A largely helical protein surface that mixes charged, polar and oily side chains poses a double problem: a binder must cover the nonpolar patches while replacing the hydrogen bonds that buried polar groups once made with water. Here the surface belonged to viridiflorene synthase from Sesamum, and the binder was a nanobody. All structures and binding outcomes below were computed, and none was measured.

The target sequence, possibly one domain of the enzyme: MAAATNVTDTLPNYVRPPITNYSPSMWGDAFTSFSFDDKVQEKYAESIQELKHQVRSMLMTEGSTTIEKLILVDTIERLGVGYHFEQEIEDQLREIFRFQSEDKELQDNYDLFTTALQFRVLRQHRYSVSCYVFNKFKGADGKFEETLTSDVKGLLSLYEAANVRIHGEDILEDAVGFTADHLKRMVQQLEPPLQYQVKRALEQPLHRGVARVEARHYISVYGWTDHKMKYF

The starting nanobody: QVQLQESGGGLVQAGGSLRLSCAASGTISSLNIMGWYRQAPGKEREFVATIASGGSTAYADSVKGRFTISRDNAKNTVYLQMNSLKPEDTAVYYCAVIDFAYLGPTYWGQGTQVTVSS

The predicted pose of the binder on its target:
């Protein structure tokens, strides 16, 4: 049992000093205003319009790798603003799903992080990706390889992917246990912001939270909020 | 970890020109937005110009036609050419990078002072 860790007590979110010269991201404020407050949207309307154009362009950029597009889509969805880019996201994910089926050599070369992110993002958009894509990370004994435990971002990605499992997917049930166990043991040694993301993921898995609450937590991890400028 | 270093600020007479530079050290994903924001004393930080890694640019209405943003992707450096400067352009200019890397934050520079005398 991991009760003795008291992870939140050793590195509290609220006492972490802000990074020098950090201020609330204009990007984060723009996305939050899209979601919640017409008055904030009016204040940032010029910037929001241009940010929307720039994000749309990035989604459609030809030179981008699959992993770069997946990260962009994941970020947009976590911020709760994916509805602004529904067609562009659908176009990119349809293509990614098609290549996932067609290019076995590329898929076999993906690391844990990429495999898990692709699985989760596609599943969240209702594409039927097989959970057996994770078989390559299991050893001959049928268990996830212990060498994976040195890859914290891969473990976190797998943990998040396993939380979108459907009933009866034993490999993902095993993944939840494997990743949660190892993440709990190492979280106190992690540096921010990764430490906070791991703590948050263990306490409230992504698929269980409401989009509004998750976007607020995502912004606070990847940005800095000024109490004078808070609007939530 | 990404660090931003601005340069090129200074004192200039109205009608003059300055060129700001901001170099990013460290690893930035190929999908990012770099830009400039400014803050005059007693005022909120405001948008000036941004440029996406693919080249798409955006400008605040107050600077369109006078300022030009550009970038050198090989050097991870963004530039702001400021022409026809007005006293109202006096501010601390901050470089920013929105990096679309997994778990990546928005990065801010320490700022460079631009002062336009009448």
């Amino acid at each position: 049992m991991a009760a003795a860790t008291n992870v939140t007590d050793t590195l509290p979110n609220y006492v972490r000093p802000p990074i020098t010269n950090y201020s609330p991201s204009m990007w984060g404020d723009a996305f939050t205003s899209f979601s919640f407050d017409d008055k904030v949207q009016e204040k940032y309307a010029e910037s929001i319009q241009e940010l929307k154009h720039q994000v749309r362009s990035m989604l459609m950029t030809e030179g981008s790798t699959t992993i770069e597009k997946l990260i962009l889509v994941d970020t947009i969805e976590r911020l709760g603003v994916g509805y602004h880019f529904e067609q562009e996201i659908e176009d990119q994910l349809r293509e990614i799903f098609r290549f996932q089926s067609e290019d076995k050599e590329l898929q076999d070369n993906y690391d844990l992080f990429t495999t898990a992110l692709q699985f989760r993002v596609l599943r969240q958009h209702r594409y039927s990706v097989s959970c057996y894509v994770f078989n390559k990370f299991k050893g001959a004994d049928g268990k996830f390889e212990e060498t994976l435990t040195s890859d914290v971002k891969g473990l976190l990605s797998l943990y998040e992917a396993a939380n979108v499992r459907i009933h009866g997917e034993d490999i993902l049930e095993d993944a939840v246990g494997f990743t949660a166990d190892h993440l709990k043991r190492m979280v106190q040694q992690l540096e921010p912001p990764l430490q906070y993301q791991v703590k948050r993921a263990l306490e409230q898995p992504l698929h269980r939270g409401v989009a509004r609450v998750e976007a607020r937590h995502y912004i606070s991890v990847y940005g800095w909020t000024d109490h004078k400028m808070k609007y939530f | 970890q990404v660090q931003l270093q601005e340069s090129g600020g200074g004192l200039v007479q109205a009608g003059g020109s300055l060129r700001l530079s901001c170099a990013a050290s460290g690893t930035i994903s190929s999908l990012n937005i770099m830009g400039w924001y400014r803050q005059a004393p007693g005022k909120e930080r405001e948008f000036v110009a941004t440029i996406a890694s693919g080249g798409s640019t955006a400008y605040a209405d107050s600077v369109k036609g006078r300022f030009t943003i550009s970038r050198d992707n090989a050097k991870n450096t963004v530039y702001l050419q400021m022409n026809s400067l007005k006293p109202e352009d006096t501010a601390v200019y901050y470089c920013a990078v929105i990096d679309f890397a997994y778990l990546g934050p928005t990065y801010w520079g320490q700022g460079t002072q631009v002062t336009v005398s009448s």

Residues are numbered sequentially along each chain, not by an antibody scheme. A script made each design by mutating the template, meaning the best design so far.

## Design 1: A58S, L103F and T106V

After A58S, L103F and T106V, the binder was predicted to hold the target more tightly than the starting template did. In CDR2, serine kept alanine's packing on target E50 and added hydrogen bonds to target E50 and Q54. In CDR3, leucine had rested on target Q197, whereas the broader phenylalanine also reached target R78, Y218 and Y222. Valine exchanged threonine's hydrogen bond to target S25 for packing on target W224.

Both polar and aromatic contacts may have helped, but the binder also shifted, and no mutation could be credited alone. All three entered the template.

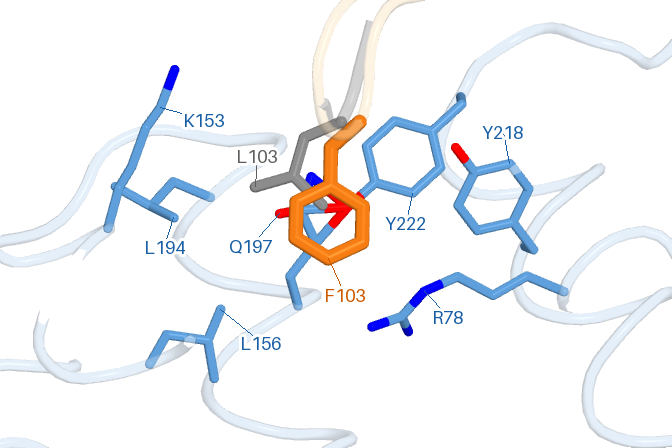
L103F is shown near target R78, Q197, Y218 and Y222, with the old side chain gray, the new one orange and target residues blue. These views use one predicted model apiece and draw its polar contacts as dashes; the description keeps to bonds found in a majority of the models.

## Design 2: Y59L

Predicted binding after Y59L was on par with that of the template. The CDR2 tyrosine had only grazed target E50 and E46, and leucine made no lasting contact. Although the binder moved, the ring apparently contributed little. The template kept Y59.

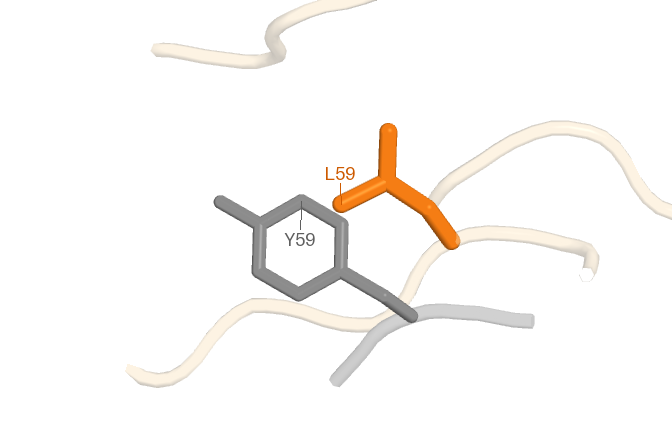
Y59L is shown with no target residue near enough to draw.

## Design 3: S56E

The S56E variant's affinity was estimated to be far lower than the template's. This CDR2 serine had made a hydrogen bond to target H53 and a backbone hydrogen bond to target Q54. The variant could not be placed reliably, so its contacts were unknown. A longer, charged side chain plausibly fitted poorly where a small hydroxyl had lain against the helix. S56 stayed.

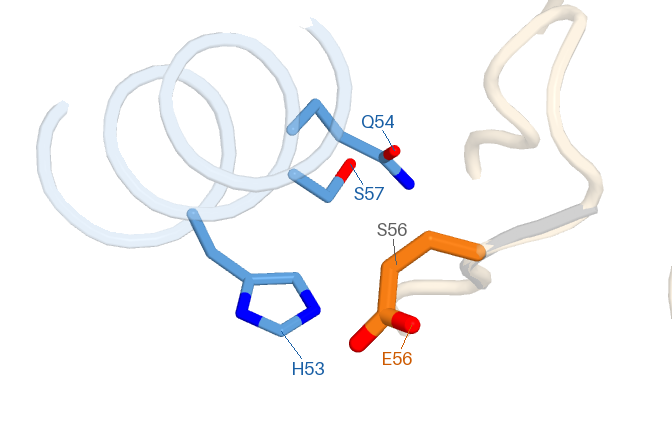
S56E is laid onto the template's pose beside target H53, Q54 and S57.

## Design 4: A52Q and T57Y

With A52Q and T57Y introduced, computed affinity fell sharply. In the template's CDR2, A52 had packed against target M58, while T57 had brushed target H53 and Q54. No dependable complex emerged for the variant. Both replacements were larger and may have crowded the helix, but their effects could not be separated, and both were dropped.

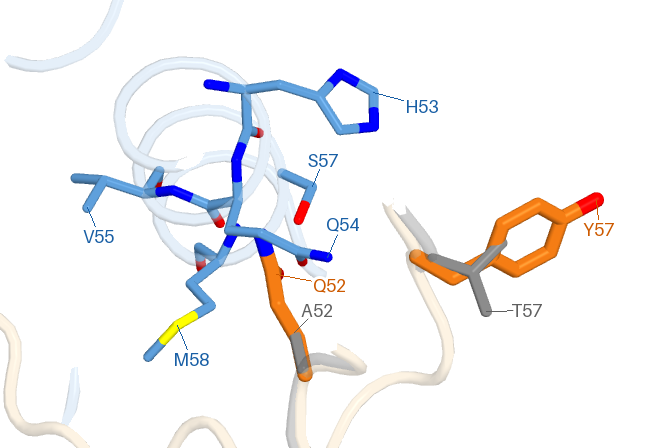
A52Q and T57Y are superimposed on the template's pose near target H53, Q54 and M58.

## Design 5: A52I

Under A52I, modelled affinity moved upward. Alanine had touched only target M58, but isoleucine spread across target Q54, S57 and M58. As the binder resettled, its S56 gained a hydrogen bond to target Q54 and its S58 packed against the same residue, although its Y102 left target F113.

Position 52 evidently had room for more than a methyl group, and a branched hydrocarbon probably suited the neighboring methionine. A52I was carried forward.

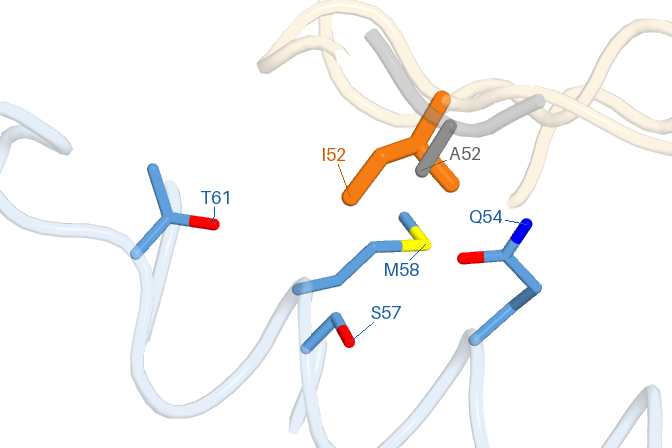
A52I is shown with target Q54, S57, M58 and T61.

## Design 6: N32L and S58Y

After N32L and S58Y, the binder was expected to hold on much more loosely than the template. N32 in CDR1 had scarcely met target M58, whereas binder S58 had sat against target E50 and Q54. The variant had no trustworthy placement. A bulky ring at position 58 was a reasonable suspect, but N32L could not be excluded. Neither was kept.

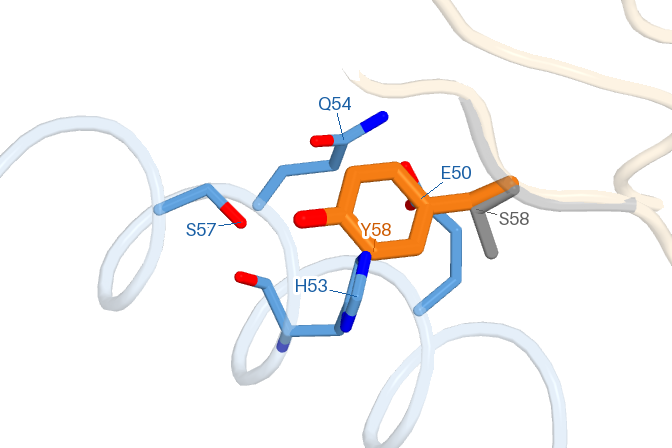
S58Y is overlaid on the template's pose beside target E50, H53, Q54 and S57.

## Design 7: P105T

Predicted binding after P105T was better than that of the template. The CDR3 proline had no persistent target contact at this stage, while threonine lay against target Y14 in a shifted complex. The gain may have come from that contact or from releasing the backbone constraint of proline's ring. T105 joined the template.

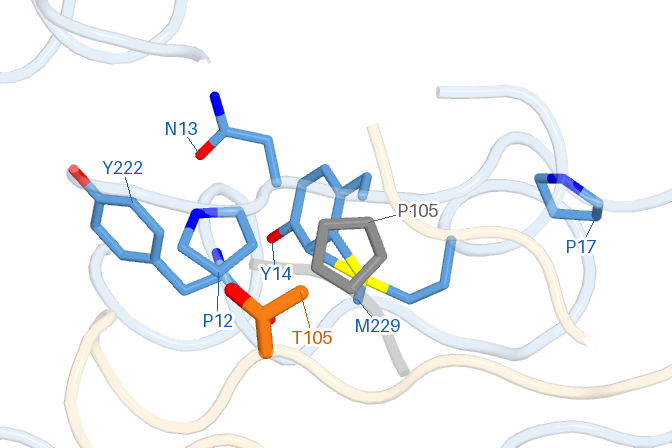
P105T is shown among target P12, Y14, P17 and Y222.

## Design 8: S56L, S58I and V106G

The affinity of the variant carrying S56L, S58I and V106G was estimated to be far below the template's. Leucine packed against target H53 and Q54 but forfeited serine's hydrogen bonds to target Q54 and S57. Isoleucine pressed on target E50 and Q54, which binder S58 had by now only skimmed. Glycine removed valine's contact with target W27, and the repositioned binder lost the salt bridge between its framework E44 and target K43.

New packing apparently did not repay these losses, though no single mutation could be blamed. The template was unchanged.

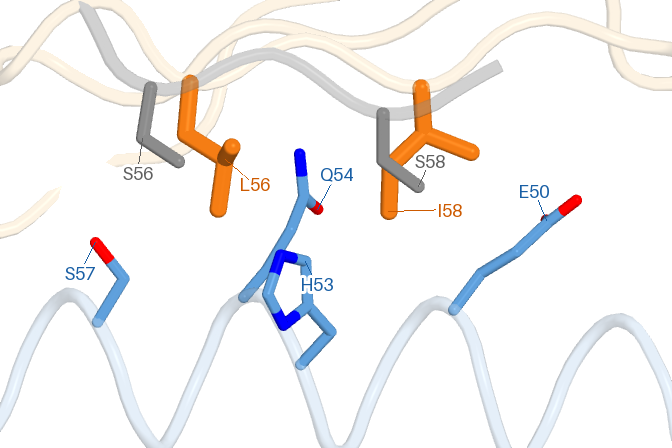
S56L and S58I are shown beside target E50, H53, Q54 and S57.

## Design 9: G54N, A101G and G104F

Under G54N, A101G and G104F, computed affinity climbed. In CDR2, asparagine formed a hydrogen bond to target T61 where glycine had had no stable partner. Binder position 101 remained in only glancing contact, near target I71. Binder G104 had merely brushed the surface, but phenylalanine packed against target F31, T75, L79 and Y218.

Covering this largely nonpolar patch with a ring was an attractive explanation. However, the new hydrogen bond, greater loop freedom or the accompanying shift could also have contributed. All three mutations were retained.

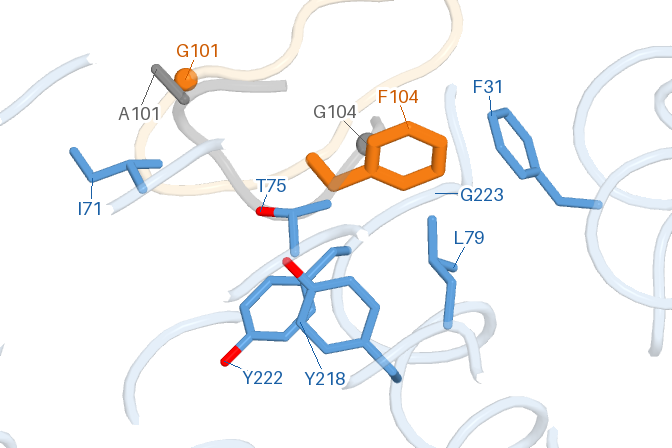
G104F and A101G are shown with target F31, I71, T75, L79 and Y218.

## Design 10: I33Y

With I33Y introduced, predicted affinity dropped steeply. The CDR1 isoleucine had contacted target W27, Q54 and M58. Tyrosine kept only M58 of these and added target L51, while the binder moved and its S56 lost a hydrogen bond to target Q54. The long ring probably displaced the nearby CDR2 contacts. I33 stayed.

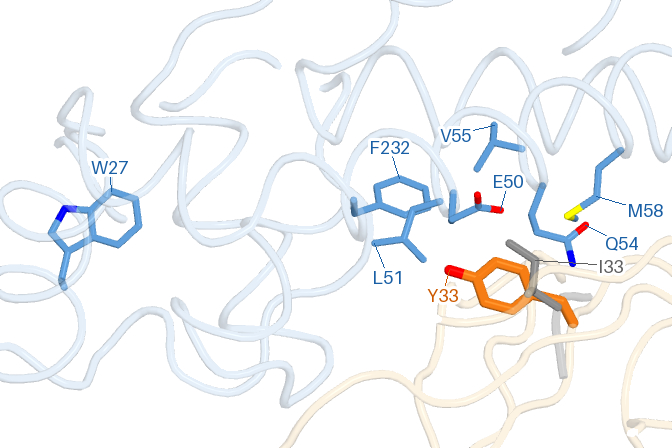
I33Y is shown among target W27, L51, Q54 and M58.

## Design 11: G101Y

After G101Y, the modelled binder held the target far more loosely than the template did. Tyrosine turned glycine's light touch on target I71 into packing, and its CDR3 neighbors gained hydrogen bonds. In CDR2, however, T50 lost its hydrogen bond and packing with target E50, and binder S56 lost a hydrogen bond to target Q54. Accommodating bulk in one loop seemed to have unseated another. The template kept G101.

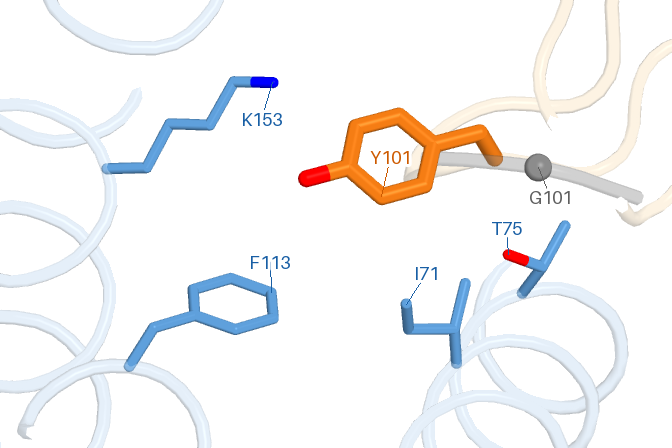
G101Y is shown with target I71, T75, F113 and K153.

## Design 12: S30W, N32F and F104Y

Computed binding after S30W, N32F and F104Y was much worse than that of the template. In CDR1, tryptophan replaced serine's hydrogen bond to target E68 with packing on target E68 and I71, while binder position 32 still hardly reached target M58. In CDR3, tyrosine kept phenylalanine's contacts with target F31 and L79 but lost target T75 and Y218. Several CDR2 contacts also disappeared as the binder shifted.

Lost hydrogen bonds or a hydroxyl in an oily patch could each have been costly. All three mutations were discarded.

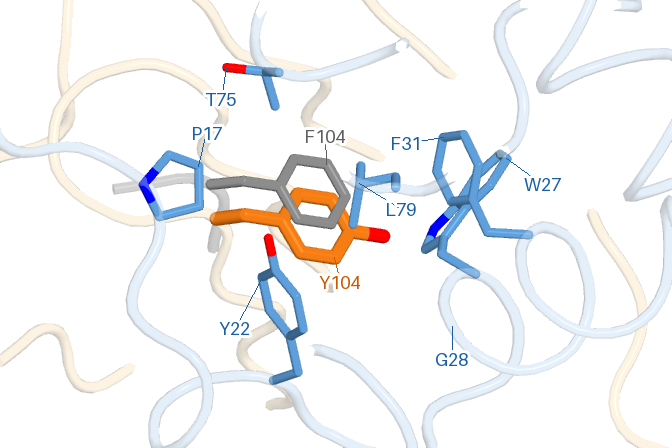
F104Y is shown near target W27, F31, T75 and L79.

## Design 13: G101Q, T105K and Y107L

The affinity of the G101Q, T105K and Y107L variant was estimated to be far lower than the template's. Of these CDR3 residues, G101 had lightly touched target I71 and T75, and the other two had no sustained contact in the template. With no credible complex for the variant, contacts did not explain the result, although enlarging position 101 echoed G101Y. None was adopted.

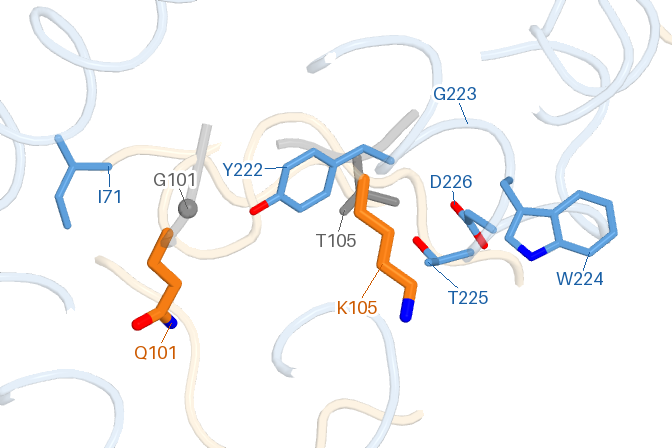
T105K and G101Q are laid onto the template's pose near target I71, Y222, W224 and D226.

## Design 14: L31T and S56T

With L31T and S56T introduced, predicted affinity rose. In CDR1, threonine kept leucine's packing on target L72 but not on target E68. In CDR2, T56 preserved the backbone hydrogen bond to target Q54 and packed against target S57, giving up serine's other hydrogen bonds. These contacts did not readily explain the gain, though threonine did keep position 56 small and polar. Both mutations were accepted.

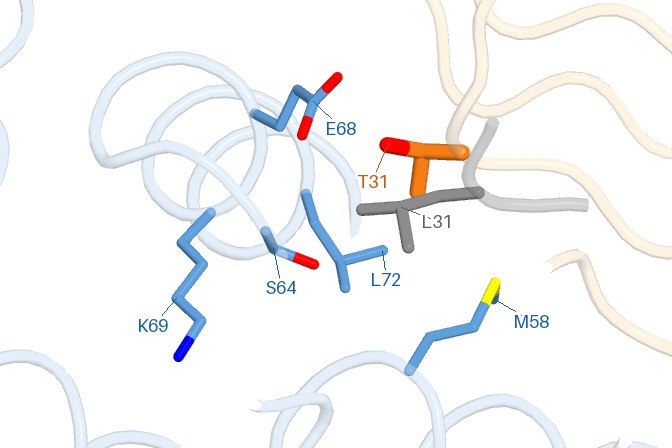
L31T is shown with target M58, E68, K69 and L72.

## The resulting binder

Design 14 was the best overall and was predicted to bind far better than the starting nanobody, with a confidently modelled interface.

Its sequence: QVQLQESGGGLVQAGGSLRLSCAASGTISSTNIMGWYRQAPGKEREFVATIISNGTTSYADSVKGRFTISRDNAKNTVYLQMNSLKPEDTAVYYCAVIDFGYFFTVYWGQGTQVTVSS

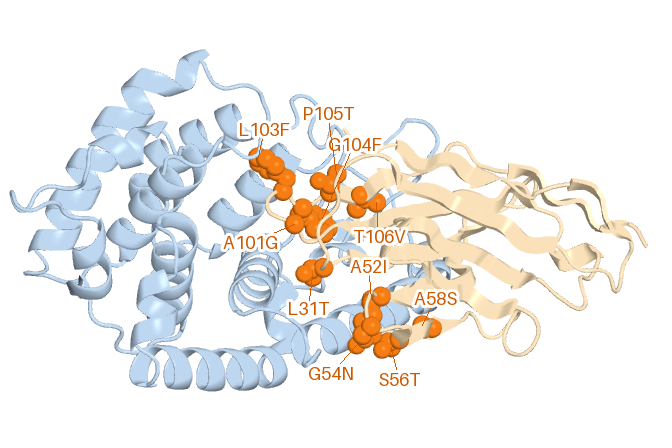
The final complex is shown with the target pale blue, the binder pale orange and side chains that differ from the start as orange spheres.

The predictions favored compact polar side chains along the target stretch from E50 to T61, where binder T50, N54, T56 and S58 made hydrogen bonds. Beside them, they favored branched hydrocarbons, binder I33 and I52, against target Q54 and M58. Small hydroxyl-bearing residues, binder S30 and T31, met target E68 and L72.

Aromatic bulk was favored in CDR3. Binder F100 and F104 together covered target M58, L72, T75 and L79, binder Y102 met target F113, K153 and Q197, and binder F103 ended against target P12, P193 and L194. Threonine was preferred to proline at binder position 105, although its contact did not persist.

The clearest things to avoid in the binder were glutamate at 56 and tyrosine at 33 or 101. Larger residues at 58 were disfavored too, but were tried only alongside other mutations. Overall, the predictions favored added packing that left CDR2 seated against the helix around target Q54.